# Point mutations in a minibinder against a bacterial NAD(P)H-dependent oxidoreductase

The target was a bacterial NAD(P)H-dependent oxidoreductase.

Target sequence: MARKQPLIVGIGGTLAQNSSTARLLKHALDKCEEAGAQTRLFTANALELPFYAPGRELASSAASTLVAAMREADAIILSSPGYHGSISGLIKNALDYTEEMAEDSRPYFDGLPVGLIAAGSGWQGANTTVAALRSIVHALRGWPTPLAIALNSRQPLFDAEGQLVATQVDEQIRAMAGQITHFLERARPPVAA

Starting minibinder sequence: HYSREELMDMLFVLPEQLDNLIFELNEAKDEGGEEAEERIAELEKEIEVVYAQMEEVFDMLAQ

Every structure and every effect on binding described here came from computation, not from experiment.

## Mutant 1: A62K

The mutation A62K, near the end of the binder's second helix, was predicted to be damaging. Ala62 had rested against target Phe183, whereas the lysine mutant could not be placed reliably on the target, so its contacts were unknown. A long, charged side chain may have been ill suited to a spot where a methyl group met an aromatic ring. The starting design remained the baseline.

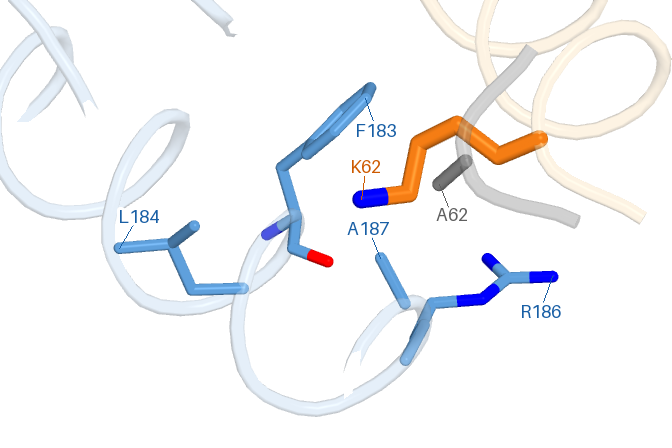
A62K laid onto the earlier design's pose, with the old side chain in gray, the new one in orange, and target Phe183, Leu184, Arg186 and Ala187 in blue. Throughout, dashed lines are the polar contacts of just the one model drawn; a bond that most other predictions lack is treated as absent in the text.

## Mutant 2: F58V

F58V, also in the second helix, gave a poorer predicted binder and was set aside. Binder Phe58 had lain across a largely nonpolar patch formed by target Pro113, Trp143, Thr145, Pro146, Gln179 and Phe183. No trustworthy model of the valine complex emerged. One inference is that the starting design relied on the broad ring to settle onto this surface.

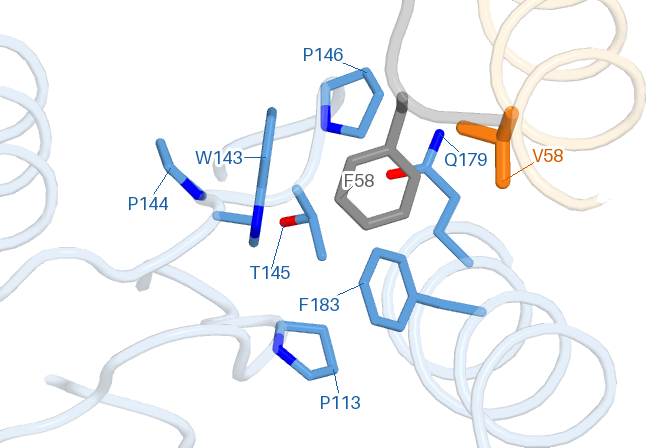
F58V among target residues including Pro113, Trp143, Pro146 and Phe183.

## Mutant 3: K29Y

In the first helix, K29Y was predicted to be tolerated, without benefit. Binder Lys29 had only grazed target Gln168, and the tyrosine found no lasting partner. Binder Phe23 lost its packing against target Trp123, and binder Asp30 its hydrogen bonds to target Trp123 and Gln155. The contacts did not explain why these losses carried no apparent cost. Lys29 was retained.

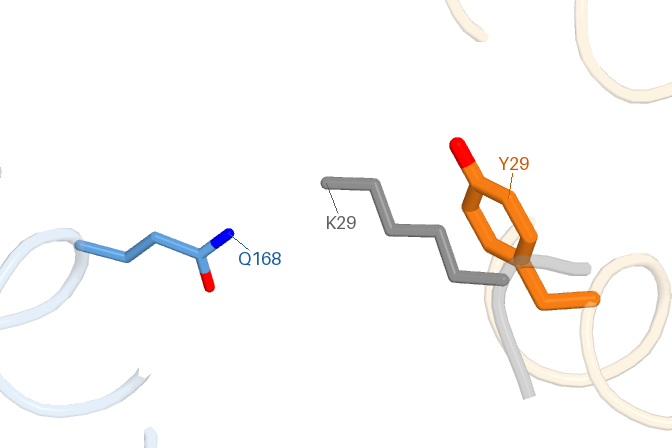
K29Y beside target Gln168.

## Mutant 4: E55M

E55M, in the second helix, was predicted to stabilize the complex greatly. Binder Glu55 had packed against target Pro146, and methionine kept that contact while also reaching target Gln179. A flexible, uncharged side chain probably suited the proline ring better than a carboxylate, which is costly to withdraw from water.

Elsewhere, binder Asn20 gained a hydrogen bond to target Asn127, although binder Tyr51 drew away from target Leu147 and binder Asp59 lost its salt bridge with target Arg186. This mutant became the baseline.

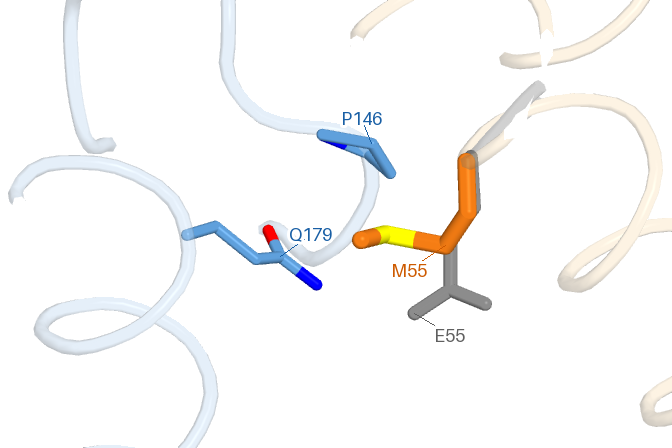
E55M with target Pro146 and Gln179.

## Mutant 5: Q63I

Added to the new baseline, Q63I was expected to hurt binding. Gln63, the binder's last residue, lay just beyond the second helix and leaned on target Arg186. Isoleucine made only glancing contact there, and binder Phe58 lost touch with target Pro113. A branched hydrocarbon may have been a less suitable neighbor for the arginine than the longer, polar glutamine. The mutation was dropped.

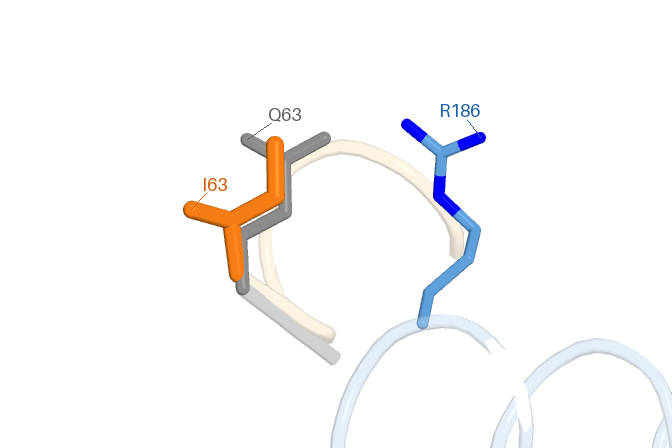
Q63I next to target Arg186.

## Mutant 6: D30T

A much poorer predicted binder resulted from D30T, in the first helix. Binder Asp30 had formed hydrogen bonds with target Trp123 and Gln155, but threonine held no consistent contact. The hydrogen bonds from binder Asn20 to target Asn127 and from binder Lys29 to target Gln168 also disappeared, as did the packing of binder Glu27 against target Trp123. Threonine is polar, but its hydroxyl apparently could not reproduce the reach or accepting ability of a carboxylate. The baseline was unchanged.

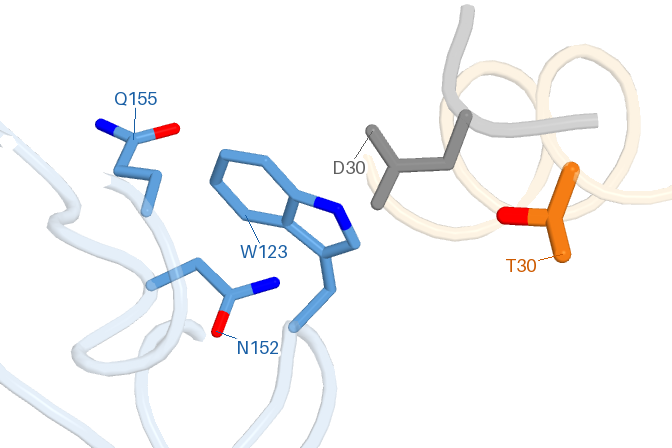
D30T with target Trp123, Asn152 and Gln155.

## Mutant 7: D30A

D30A was predicted to be severely damaging and was not kept. The alanine side chain could not form the aspartate's hydrogen bonds, and it made no stable contact in their place. Binder Phe23 and Glu27 both came away from target Trp123, and binder Asn20 lost its bond to target Asn127.

In the second helix, binder Tyr51 regained target Leu147, and a backbone hydrogen bond joined binder Ala62 to target Ala187. These gains seemingly could not offset the loosening of the first helix.

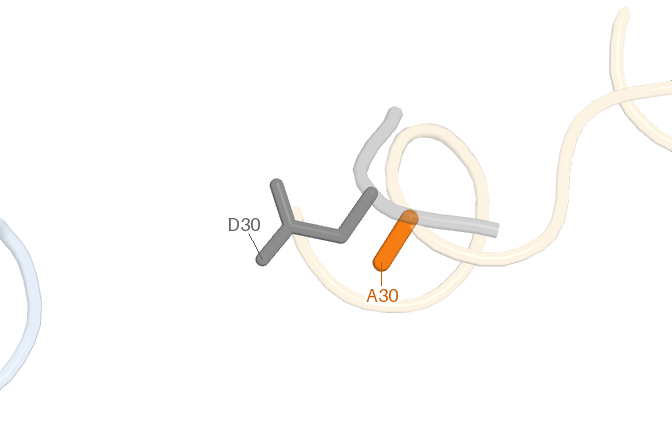
D30A with the old binder laid onto the new pose, where no target residue was near enough to draw.

## Mutant 8: F58L

F58L was predicted to destabilize the complex markedly. Of the wide target patch that binder Phe58 had covered, leucine reached only Pro146. Binder Tyr51 and Met55 lost their own packing against that proline, and Met55 also parted from target Gln179.

New packing of binder Leu18 against target Leu147 and a restored salt bridge between binder Asp59 and target Arg186 did not compensate. In this background, exchanging the flat ring for leucine appeared to disturb the seating of the second helix. Phe58 stayed.

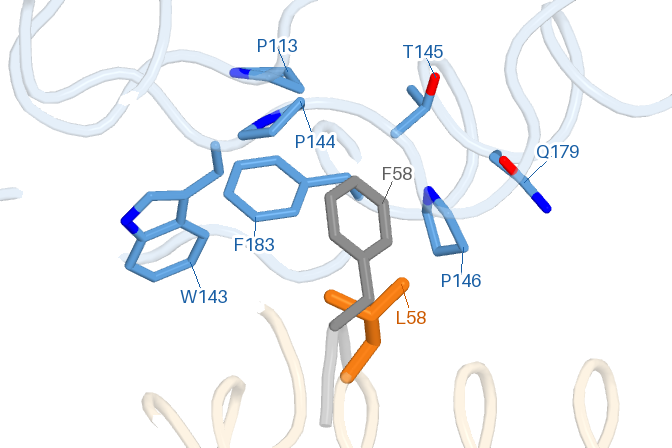
F58L among target residues including Trp143, Pro146, Gln179 and Phe183.

## Mutant 9: D19M

D19M, midway along the first helix, was expected to hurt binding substantially. Binder Asp19 had formed a salt bridge with target Arg134, whereas methionine lay against target Asn127. Binder Asn20, Lys29 and Asp30 also lost their hydrogen bonds to target Asn127, Gln168 and Gln155, respectively. The charge pair probably helped to align the helix, a role that a neutral side chain could not fill. The baseline kept Asp19.

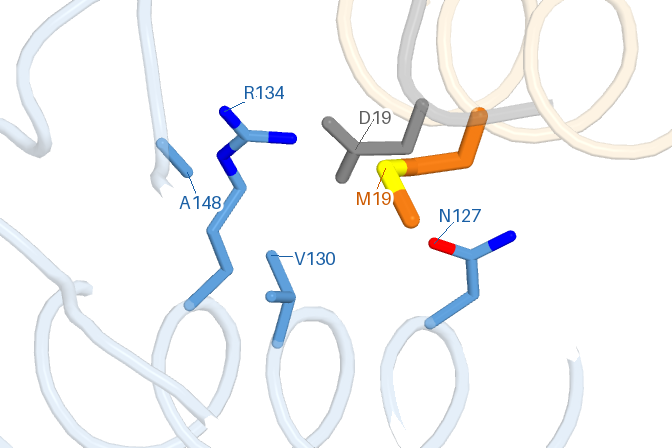
D19M with target Asn127, Val130, Arg134 and Ala148.

## Mutant 10: D30Y

With D30Y, the design was a far poorer predicted binder, and the mutation was discarded. Tyrosine gave up the hydrogen bonds to target Trp123 and Gln155 and found no steady alternative. As with alanine, binder Phe23 and Glu27 left target Trp123 and binder Asn20 left target Asn127, while binder Tyr51 regained target Leu147.

Small, hydroxyl-bearing and aromatic replacements had now fared similarly. This suggested that binder position 30 depended on the aspartate's particular hydrogen bonding more than on side-chain size.

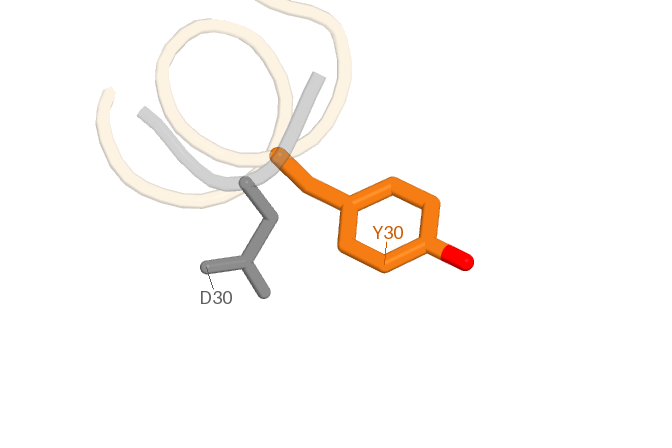
D30Y with the old binder superimposed on the new pose and no target residue within drawing distance.

## Mutant 11: P15G

P15G, within the first helix, was predicted to be highly advantageous. Binder Pro15 had pressed against target Arg134, which glycine scarcely reached. New contacts appeared earlier in the helix: binder Met8 met target Arg141, binder Asp9 hydrogen-bonded to target His138, and binder Leu11 met target Pro144. The bond from binder Lys29 to target Gln168 and the packing of binder Asp59 against target Arg186 were lost.

Proline lacks the amide hydrogen needed for regular helical bonding, and its ring takes up room. Removing it may have let this stretch settle closer to the target. The baseline now carried E55M and P15G.

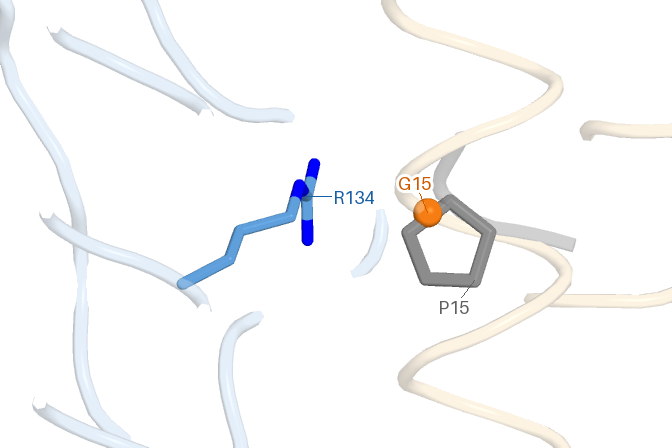
P15G opposite target Arg134.

## Mutant 12: G15A

G15A was predicted to destabilize the complex. Alanine restored packing against target Arg134, but binder Asp9, Leu11 and Asp19 lost their contacts with target His138, Pro144 and Val130, respectively. Alanine ordinarily favors a helix more than glycine does, so the result pointed to space as the constraint. Even a methyl group, like the proline ring before it, seemed to hold the helix off the target. Gly15 was retained.

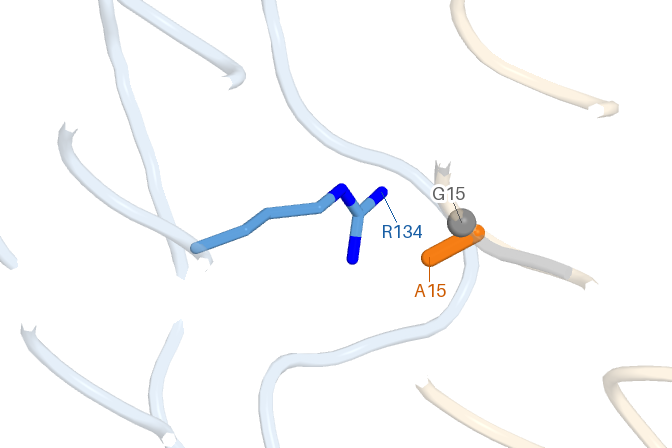
G15A opposite target Arg134.

## Mutant 13: E27M

E27M, in the first helix, was expected neither to help nor to hurt. Methionine lay against target Trp123 as glutamate had, and the only loss was the contact between binder Phe58 and target Pro144. Both side chains offer methylene groups to an indole ring, so the charge at this position probably mattered little. The mutation was not adopted.

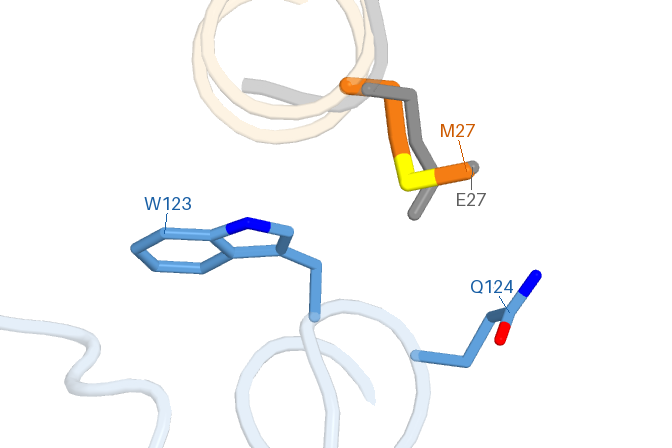
E27M with target Trp123 and Gln124.

## Mutant 14: M54A

M54A, in the second helix, produced a better predicted binder. Alanine still packed against target Pro146, as methionine had, while binder Phe58 lost its contact with target Pro144. No new contact accounted for the improvement, although a methyl group may have fitted beside Pro146 with less crowding. M54A joined E55M and P15G in the baseline.

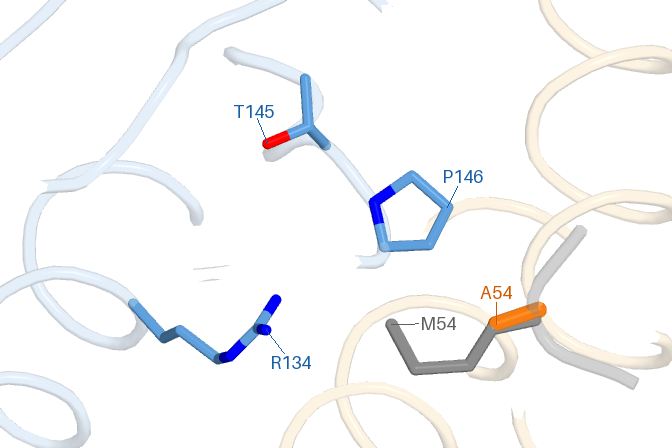
M54A with target Arg134, Thr145 and Pro146.

## Mutant 15: D59Q

The second-helix mutation D59Q was predicted to be neutral. Binder Asp59 had by now only brushed target His182 and Arg186, and glutamine made similarly faint contact with the arginine. A backbone hydrogen bond formed between binder Ala62 and target Ala187 without evident benefit. Position 59 appeared peripheral in this background, and the aspartate was left in place.

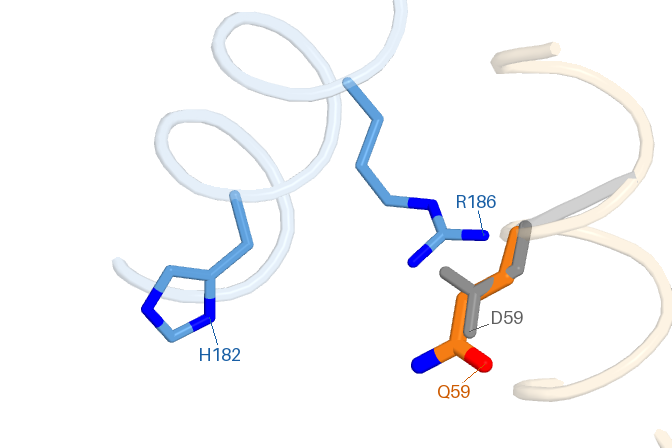
D59Q near target His182 and Arg186.

## Mutant 16: E27M

E27M, applied this time to the baseline containing M54A, left predicted binding essentially unchanged. Methionine again took over the glutamate's packing against target Trp123, and no other contact shifted. This supported the view that either long side chain could serve there. The baseline kept Glu27.

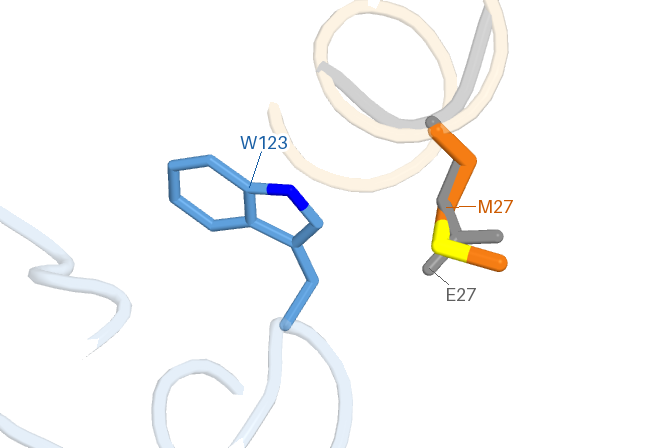
E27M against target Trp123.

## Mutant 17: L18V

L18V, in the first helix, was predicted to be tolerated but offered no gain. Leucine and valine each lay at the very edge of contact with target Pro146, so shortening the side chain presumably removed little from the interface. The mutation was not carried forward.

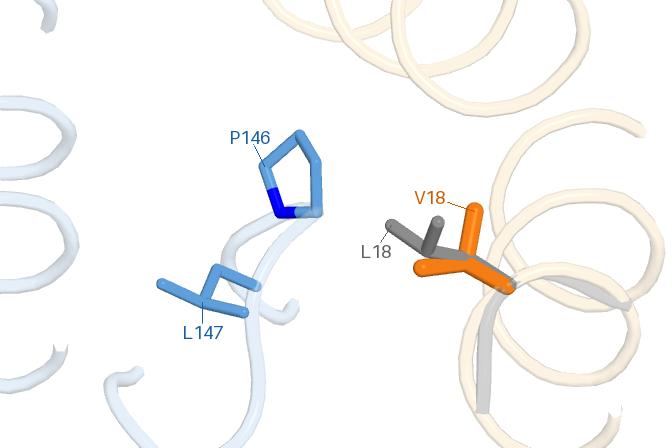
L18V near target Pro146 and Leu147.

## Mutant 18: F58V

On the baseline carrying P15G, M54A and E55M, F58V was predicted to be tolerated, in contrast to its effect on the starting design. Valine kept contact with target Trp143, Pro146 and Phe183, but not with Pro113, Thr145 or Gln179.

The first helix also adjusted. The backbone of binder Gly15 hydrogen-bonded to target Arg134, binder Leu18 packed against target Pro146, and binder Met8 exchanged target Arg141 for Gly142. Binder Arg4 and Leu11 lost target Trp143 and Pro144, respectively. The accumulated mutations may have made the interface less dependent on the ring, though none could be credited individually. With no gain predicted, Phe58 was retained.

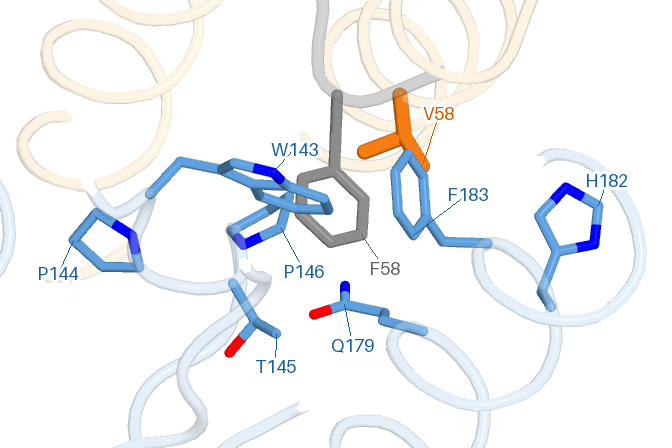
F58V among target residues including Trp143, Pro146, His182 and Phe183.

## The final design and what the predictions favored

The best design combined P15G, M54A and E55M. It was a far better predicted binder than the start, and its interface was modelled with confidence.

Final sequence: HYSREELMDMLFVLGEQLDNLIFELNEAKDEGGEEAEERIAELEKEIEVVYAQAMEVFDMLAQ

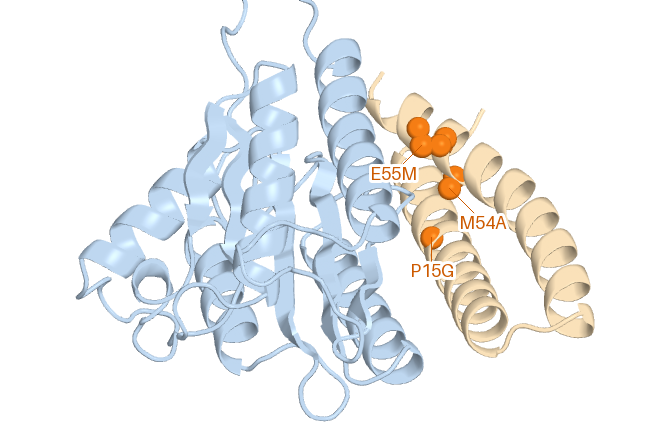
The whole final complex, with the target in pale blue, the binder in pale orange and the side chains that differ from the start as orange spheres.

Along the binder's first helix, the predictions favored aspartate at positions 19 and 30, the former paired with target Arg134 and the latter hydrogen-bonded to target Trp123. Glycine was preferred at position 15, apparently to allow a close approach. Binder Met8, Leu11 and Phe12 covered the region around target His138 and Trp143, and binder Phe23 lay against target Trp123, although these positions were not varied.

Along the second helix, the predictions favored nonpolar side chains sized to the surface around target Pro146 and Phe183: alanine at binder positions 54 and 62, and methionine at 55. Phenylalanine was the most dependable choice at 58, with valine matching it only in the final background. Binder positions 18, 27, 29 and 59 accepted the substitutions tried, without gain.

The predictions argued against replacing the aspartate at binder position 19 or 30, and against proline or alanine at 15, glutamate at 55, leucine at 58, lysine at 62 and isoleucine at 63. Overall, the modelled target preferred a binder that covered its nonpolar patch, kept well-placed carboxylates facing Arg134 and Trp123, and left room where the first helix passed Arg134.